Mutating a nanobody against a PTS sugar transporter subunit IIA

Target, PTS sugar transporter subunit IIA from a Phycisphaerae bacterium: MTELTEYLTPERVVVLKSVTKADALGELVDVLVATDGGVSAEELIKEVWKREDLMSTGIGNGLAIPHVRMSGIRLAAMVVGVSRAGIDDYESLDKKPVHIIVLIAAPEGAHETYIRMLAKVADVLKEDTLRQAAIEADEPATIHRILTEGKA

Starting nanobody, numbered sequentially along the chain: QVQLQESGGGLVQAGGSLRLSCTVSGRTSSDFYLGWFRQAAGKGREFVAAMSWSDGGAYHTDSVKGRFTISKDSAKNTMYLQMNSLKPEDTAVYYCAHSELMPVLLEGANISNWGQGTQVTVSS

This is the structural model for those sequences.
């Protein structure tokens, strides 16, 4: 089991239907809002874009980690979206398509928790075999198992 | 553009302490992240600790938690790594790294701004 088990529930993993950055981020925000009734979708997407407009969170190796801290969030949340085809307009440091998007939303002031969540995501997804297995999986349950069990 | 200069490495006996420094210069945003990495002989670079410059949020990898402390002095534009209770396994070249994105430091693969490294050798 990876430490992502603590943060990632099965209902917060999706296979993305979107082919653009904007639609993919909207899809992930909708998942978070559907599973956390205290969060405004309009507020969350606004804050995500405010952060993305400073600098894209495409960090390379097919991974992007859009992340926000905002006052409307009571409990830190993680949503994972996977695109086998890749999202070409998600600017990434290595100029390659983004295949895995991990949205992290945390309460304002939760600095240590927030950085810990980022660190756990990065630790799991730095493994090439896990990333490729997650990208090639066809179903959210399979992706969740790969990420939480740490096995292709 | 951003320049990083490490200092403070050396030879120390097991159980001893060292403090590494990393001075940041050049143009940077008002909000950025600094990290420490290390590379033992024959291994890849390994994340040690990172911090947010603006809010002081810090993270240490489990193998150094409780022994190493990342900190800063904003007036000197310097980040530190206080290393206590050193073990032979801590022997490595230690690197300072900079990024505009914390996830880049934590993932480690696409960091473009590195210092030149400083050798830490812990004798048994």
């Amino acid at each position: 089991m990876t430490e992502l088990t603590e943060y990632l529930t099965p209902e917060r993993v999706v296979v993305l239907k979107s082919v653009t950055k904007a639609d993919a981020l909207g899809e992930l925000v909708d998942v978070l809002v559907a599973t956390d009734g205290g969060v405004s979708a309009e507020e969350l997407i606004k804050e995500v874009w405010k952060r993305e407009d400073l600098m894209s969170t495409g960090i390379g190796n097919g991974l992007a980690i859009p992340h926000v801290r905002m006052s409307g969030i009571r409990l830190a949340a993680m949503v994972v979206g996977v695109s086998r085809a890749g999202i070409d307009d998600y600017e990434s440091l290595d100029k390659k398509p983004v295949h895995i998007i991990v949205l992290i939303a945390a309460p304002e002031g939760a600095h240590e928790t927030y950085i810990r969540m980022l660190a756990k995501v990065a630790d799991v997804l730095k493994e090439d075999t896990l990333r490729q297995a997650a990208i090639e999986a066809d179903e959210p349950a399979t992706i969740h198992r790969i990420l939480t069990e740490g096995k292709a | 553009q951003v320049q990083l200069q490490e200092s403070g490495g050396g030879l120390v006996q097991a159980g001893g302490s060292l403090r590494l420094s990393c001075t940041v210069s050049g143009r940077t945003s008002s909000d950025f992240y600094l990290g420490w990495f290390r590379q033992a002989a024959g291994k890849g670079r390994e994340f040690v600790a990172a911090m947010s410059w603006s809010d002081g949020g810090a993270y240490h990898t489990d193998s150094v938690k409780g022994r190493f402390t990342i900190s800063k002095d904003s007036a000197k534009n310097t980040m530190y790594l206080q290393m206590n209770s050193l073990k032979p396994e801590d022997t490595a070249v230690y690197y300072c790294a900079h990024s505009e994105l914390m996830p880049v430091l934590l993932e480690g693969a696409n960091i473009s701004n590195w210092g030149q490294g400083t050798q830490v050798t812990v004798s048994s």

All structures and binding effects here are computed and would need confirming by experiment.

1. E100W and V104W place tryptophans in the binder's CDR3, where Glu100 rests on target Met55, and Val104 on target Ile59 and Leu93. In this variant, the predicted hold on the target is far weaker, and the parent (the best design so far) is kept. No reliable pose emerges. One or both large rings may be too bulky to fit.

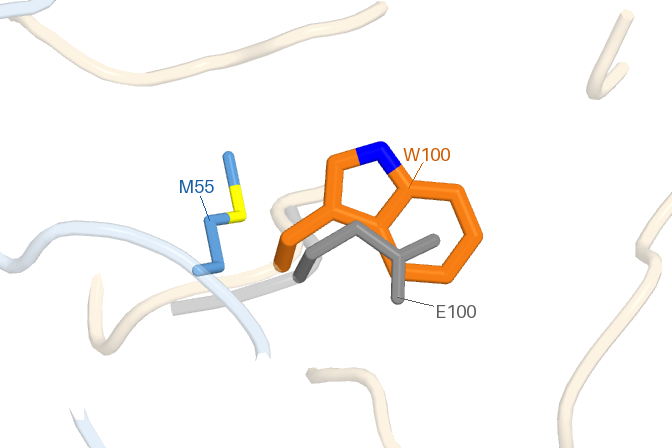
E100W beside target Met55, laid onto the parent's pose, with the old side chain gray, the new one orange and the target blue. In every panel, a dashed line is a polar contact in that particular model; the discussion ignores those that don't recur across predictions.

2. Y33L, D55Q and P103F alter all three CDRs. Binder Tyr33 grazes target Arg51, Asp55 forms a salt bridge with target Arg69 and lies against His111, and Pro103 sits among target Ile59, Ile65, His67 and Leu118. This form is predicted to grip much less tightly and is dropped. Its placement on the target is uncertain. Phenylalanine could crowd the enclosed proline site, but the three effects cannot be separated.

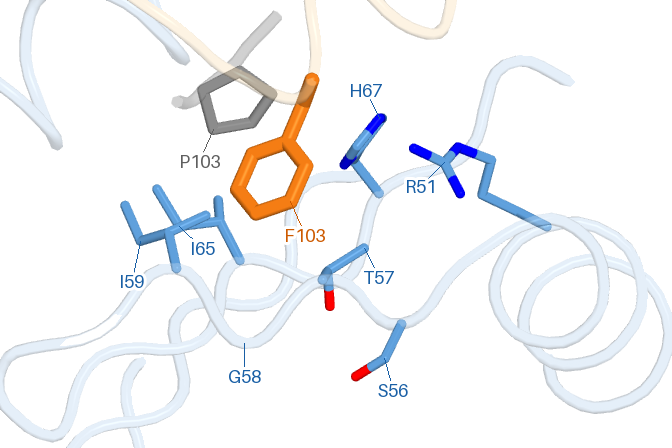
P103F near target Ile59, Ile65 and His67.

3. E107L replaces a CDR3 glutamate that lies against target Ile59. Compared with the parent, the variant is predicted to bind far better, and it becomes the new parent. Leucine keeps the Ile59 contact and also reaches target Leu63, Ala122 and Lys126. This largely nonpolar patch probably favors a hydrocarbon side chain over a carboxylate, which is costly to remove from water.

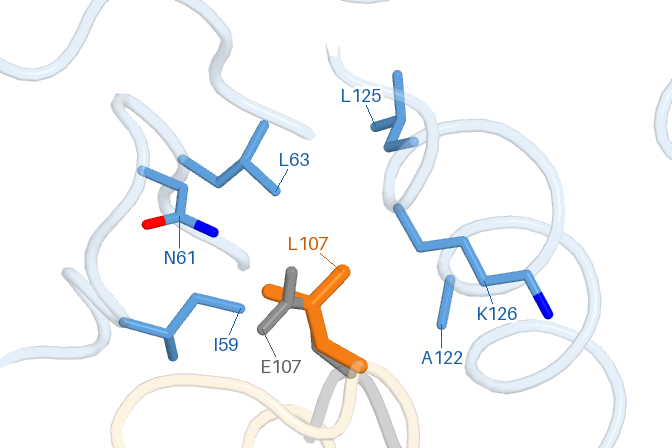
E107L with target Ile59, Leu63, Ala122 and Lys126.

4. L106I changes a CDR3 leucine that packs against Leu118 and Ala119 on a target helix. The mutation appears detrimental to predicted binding and is not kept. Isoleucine touches the same residues, so the contacts do not explain the loss. Its branch next to the backbone may suit the loop less well.

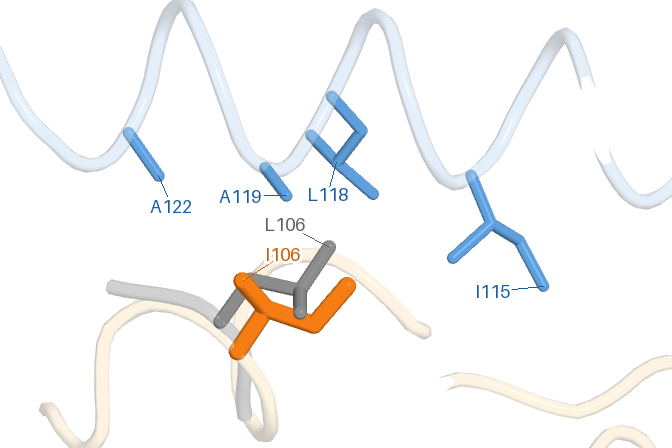
L106I beside target Leu118 and Ala119.

5. D55R reverses the CDR2 charge that pairs with target Arg69, at a residue also hydrogen bonded to His111. L101W enlarges a CDR3 residue lying on target Met55 and Thr57. Together they make predicted binding much weaker, and the parent stands. Tryptophan additionally reaches target Ser56 and Ile59, but binder Arg55 loses the hydrogen bond and puts a positive charge near Arg69. Repulsion is a plausible cause, although the tryptophan may contribute.

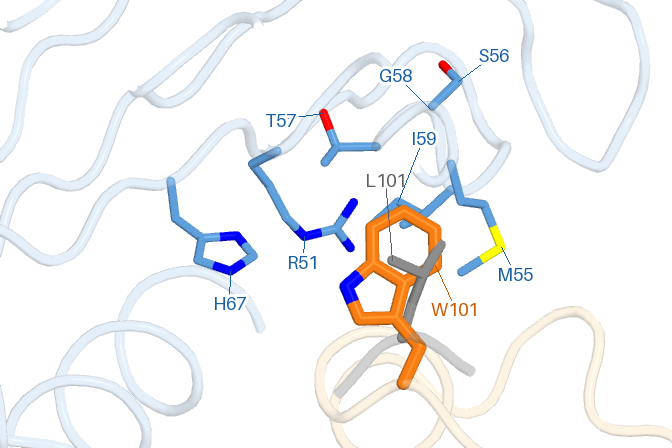
L101W with target Met55, Ser56, Thr57 and Ile59.

6. Y59M replaces a CDR2 tyrosine that covers target Ile115 and Ala119 and hydrogen bonds to Lys120. N110L replaces a CDR3 asparagine that bonds to the backbone of target Ile59 and touches Leu93. The modelled hold of this variant is far weaker, so neither mutation is kept. There is no dependable pose to inspect, but neither new side chain can supply the original hydrogen bond, which may explain the loss.

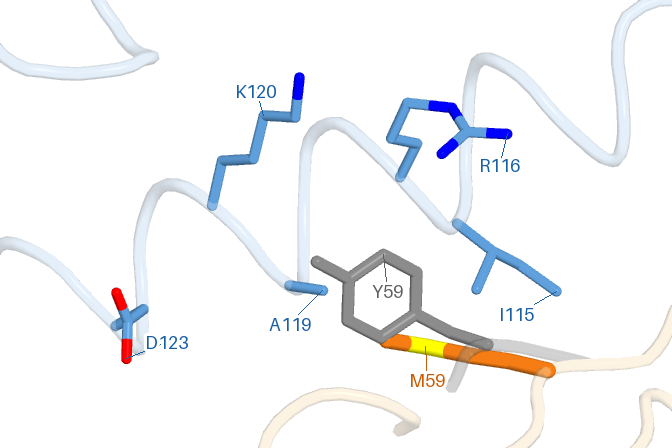
Y59M near target Ile115, Ala119 and Lys120.

7. G57Q adds a side chain in CDR2, where glycine only brushes target Ile115. L106F places a ring where the binder's leucine meets target Leu118 and Ala119. This form is predicted to grip more tightly, and both mutations carry forward. Gln57 rests on target His111, while Phe106 extends its packing to Ile115. Binder Asp62 gains a salt bridge to target Lys120 as Asp55 loses its bridge to Arg69. Fuller coverage of the helix may account for the gain, though neither mutation is isolated.

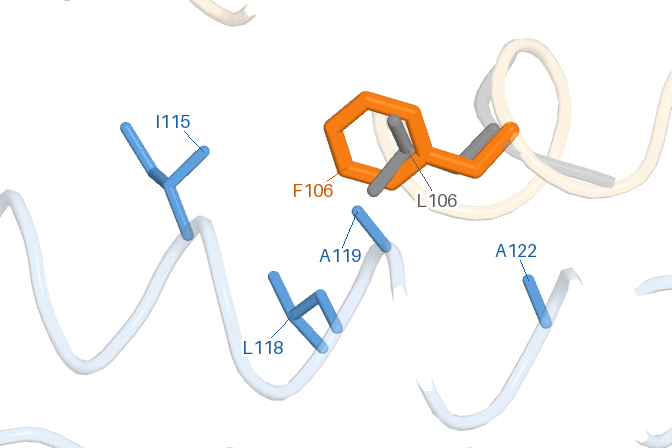
L106F with target Ile115, Leu118 and Ala119.

8. P103A, L107M and A109T all fall in CDR3. In the parent, Pro103 touches target Ile59 and Leu118, Leu107 touches target Ile59, Leu63 and Lys126, and Ala109 grazes target Asn61. Predicted binding improves, and this variant becomes the parent. Ala103 keeps the proline's partners, Met107 trades Ile59 for target Ala122 and Leu125, and Thr109 hydrogen bonds to Asn61. The backbone of binder Phe106 also bonds to Lys126, while the Asp62 salt bridge disappears. New packing and hydrogen bonds may both help.

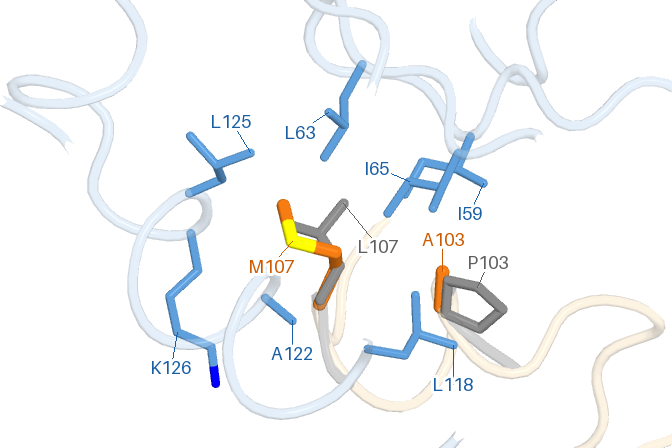
L107M and P103A among target Ile59, Leu63, Leu118, Ala122, Leu125 and Lys126.

9. Q57G removes the binder side chain lying along target His111, Glu112 and Ile115. M107D puts an acid where methionine meets target Leu63, Ala122, Leu125 and Lys126. The pair appears strongly detrimental to predicted binding and is discarded. Gly57 scarcely reaches Ile115, and Asp107 contacts only target Ile59. As with glutamate earlier, a negative charge at 107 probably suits this nonpolar patch poorly, though losing the glutamine may also matter.

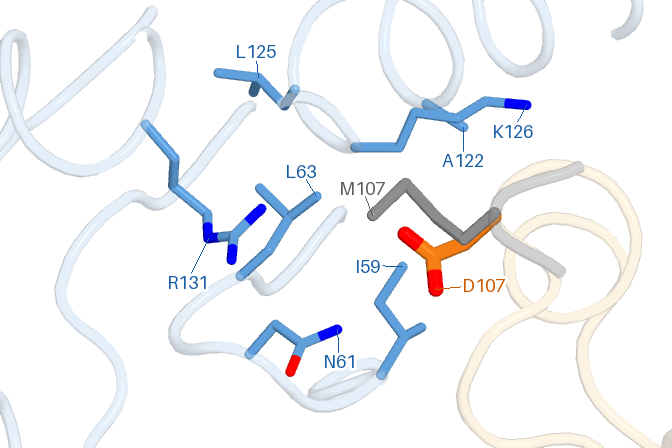
M107D near target Ile59, Leu63, Ala122, Leu125 and Lys126.

10. F106A removes the binder's ring from target Ile115, Leu118 and Ala119, at the residue whose backbone bonds to Lys126. It makes predicted binding weaker, so phenylalanine stays. Alanine retains only the Leu118 contact, and binder Thr109 loses its bond to target Asn61. Binder Tyr33 and Ser52 gain hydrogen bonds to target His111, but these apparently do not make up for the smaller hydrophobic surface.

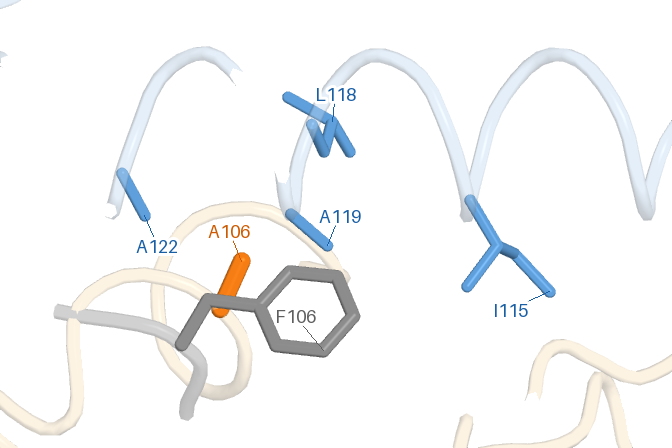
F106A beside target Ile115, Leu118 and Ala119.

11. A103G removes the binder methyl group touching target Ile59 and Leu118, while F106L shrinks the side chain on target Ile115, Leu118 and Ala119. In this variant, the predicted hold is essentially unchanged, and the parent is retained. Glycine makes little contact, and leucine covers just Leu118 and Ala119. New contacts from binder Tyr33 to target His111 and from binder Leu101 to target Ile59 may compensate. The ring at 106 thus seems dispensable in this combination.

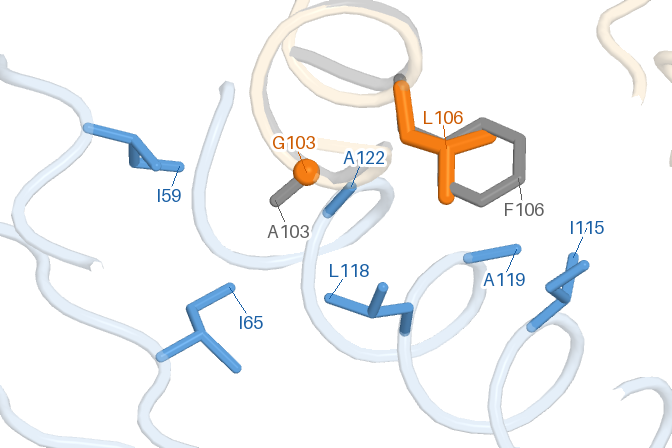
F106L and A103G with target Ile59, Ile115, Leu118 and Ala119.

12. L101F enlarges the CDR3 leucine resting on target Met55 and Thr57. This form is predicted to grip about as tightly as the parent, which stays. Phenylalanine also reaches target Ser56, Ile59 and Leu93, but the hydrogen bonds from binder Tyr59 to target Lys120 and from binder Phe106 to target Lys126 are lost. Gains at one site may be offset by losses at others.

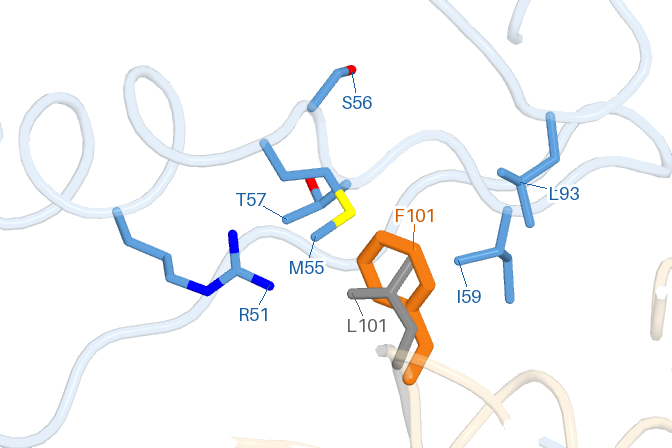
L101F with target Met55, Ser56, Thr57, Ile59 and Leu93.

13. M102I changes the CDR3 methionine packed against target Ile115 and Leu118, and F106L again shrinks the binder's ring on Ile115, Leu118 and Ala119. Predicted binding is worse than the parent's, and the pair is dropped. Ile102 touches target Tyr114 instead of its former partners, Leu106 no longer reaches Ile115, and binder Tyr59 loses its bond to target Lys120. Because F106L is tolerated in variant 11, suspicion falls on the shorter, branched isoleucine, although it is not tested alone.

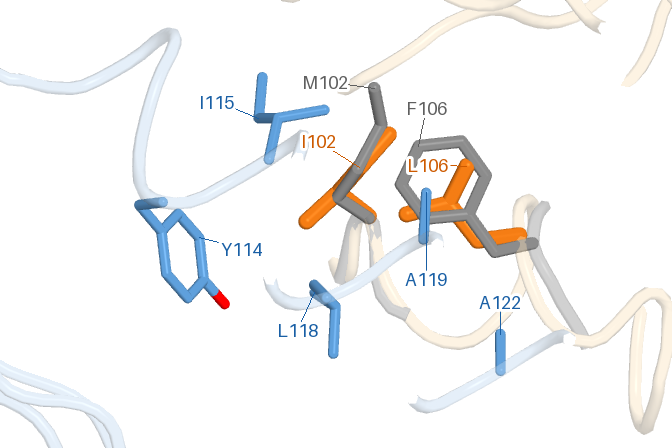
F106L and M102I with target Tyr114, Ile115, Leu118 and Ala119.

14. S52E alters a CDR2 serine that skims target His111. In CDR3, E100T changes the residue on target Met55, and T109S trims the one bonded to target Asn61. The combination appears detrimental to predicted binding and is not adopted. Thr100 and Ser109 preserve those contacts, and Glu52 only brushes target Arg69. Binder Asp55 loses its hydrogen bond to His111, and Gln57 leaves target Glu112 and Ile115, so the cost may lie in a displaced CDR2.

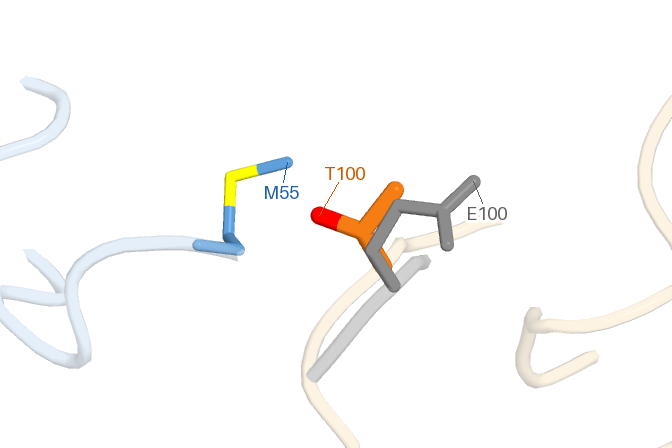
E100T beside target Met55.

15. M107I substitutes a branched side chain for the binder methionine on target Leu63, Ala122, Leu125 and Lys126. It makes no appreciable difference to predicted binding, and methionine is kept. Isoleucine holds the same partners and adds target Ile59, though binder Phe106 loses its backbone bond to Lys126. Nonpolar character seems to matter more here than exact shape.

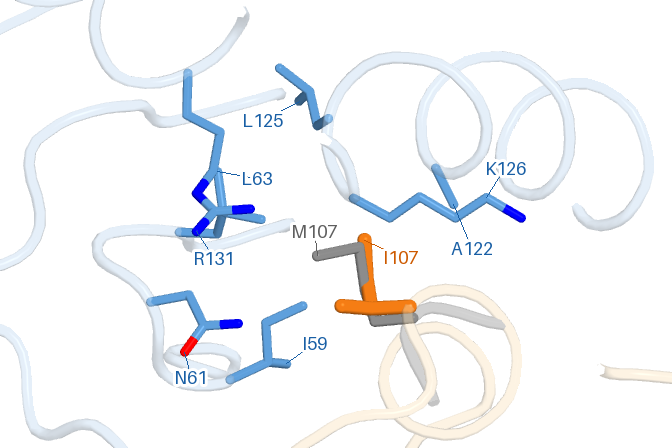
M107I among target Ile59, Leu63, Ala122, Leu125 and Lys126.

16. Q57K, Y59R and T109L replace three polar binder residues. Gln57 lies on target His111, Glu112 and Ile115, Tyr59 covers target Ile115, Arg116 and Ala119 and bonds to Lys120, and Thr109 bonds to target Asn61. The predicted hold is far weaker, and the parent remains. Lys57 and Arg59 form salt bridges with target Glu112 and Asp123, respectively. However, Arg59 keeps only Ala119 of the tyrosine's partners, and Leu109 touches Asn61 without a hydrogen bond. The charge pairs probably fail to repay the lost packing and hydrogen bonds.

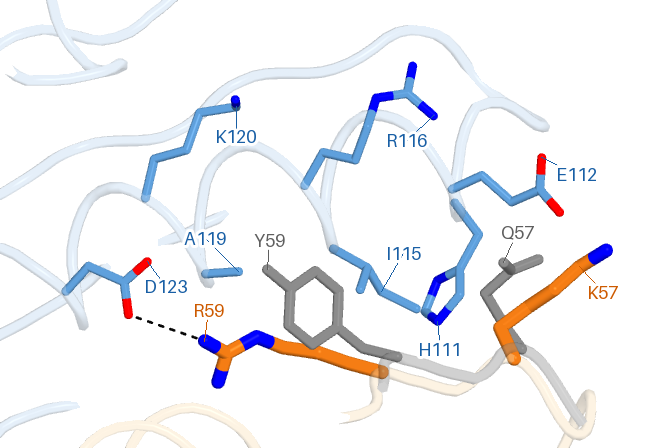
Y59R and Q57K with target Glu112, Ile115, Ala119, Lys120 and Asp123.

The best design is variant 8, which carries G57Q, P103A, L106F, E107M and A109T. It has a confidently modelled interface and is predicted to bind far better than the starting nanobody.

Final sequence: QVQLQESGGGLVQAGGSLRLSCTVSGRTSSDFYLGWFRQAAGKGREFVAAMSWSDGQAYHTDSVKGRFTISKDSAKNTMYLQMNSLKPEDTAVYYCAHSELMAVLFMGTNISNWGQGTQVTVSS

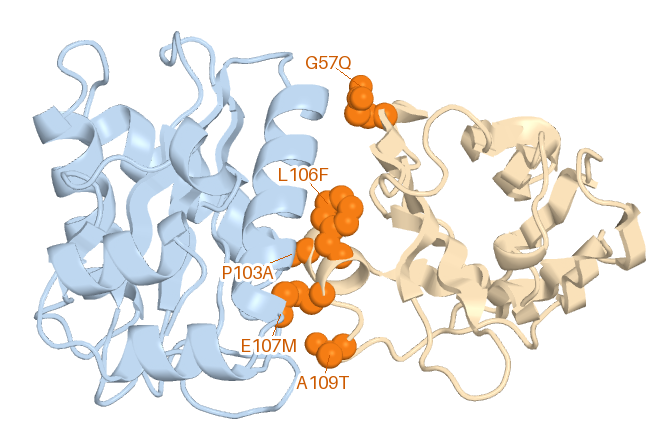
The final complex, with the target pale blue, the binder pale orange and side chains that differ from the start as orange spheres.

For this target, the predictions favor a hydrophobic CDR3 flanked by hydrogen bonds. The clearest preference is at binder position 107, where leucine, methionine or isoleucine suits the patch around target Leu63, Ala122 and Leu125. Target Ile115 and Leu118 are well served by methionine at 102, together with phenylalanine or, in some combinations, leucine at 106. Position 103 accepts small residues, and 101 accepts leucine or phenylalanine against target Met55 and Thr57.

Around this core, the predictions favor keeping binder Asp55 and Gln57 by target His111, Tyr59 across the helix to target Lys120, Thr109 at target Asn61, and Asn110 at the backbone of target Ile59. They argue against acids at 107 and against alanine or isoleucine at 106. On less direct evidence from combined mutations, they also discourage large rings at 100, 103 and 104, isoleucine at 102, a positive charge at 55, and giving up Tyr59 for a salt bridge.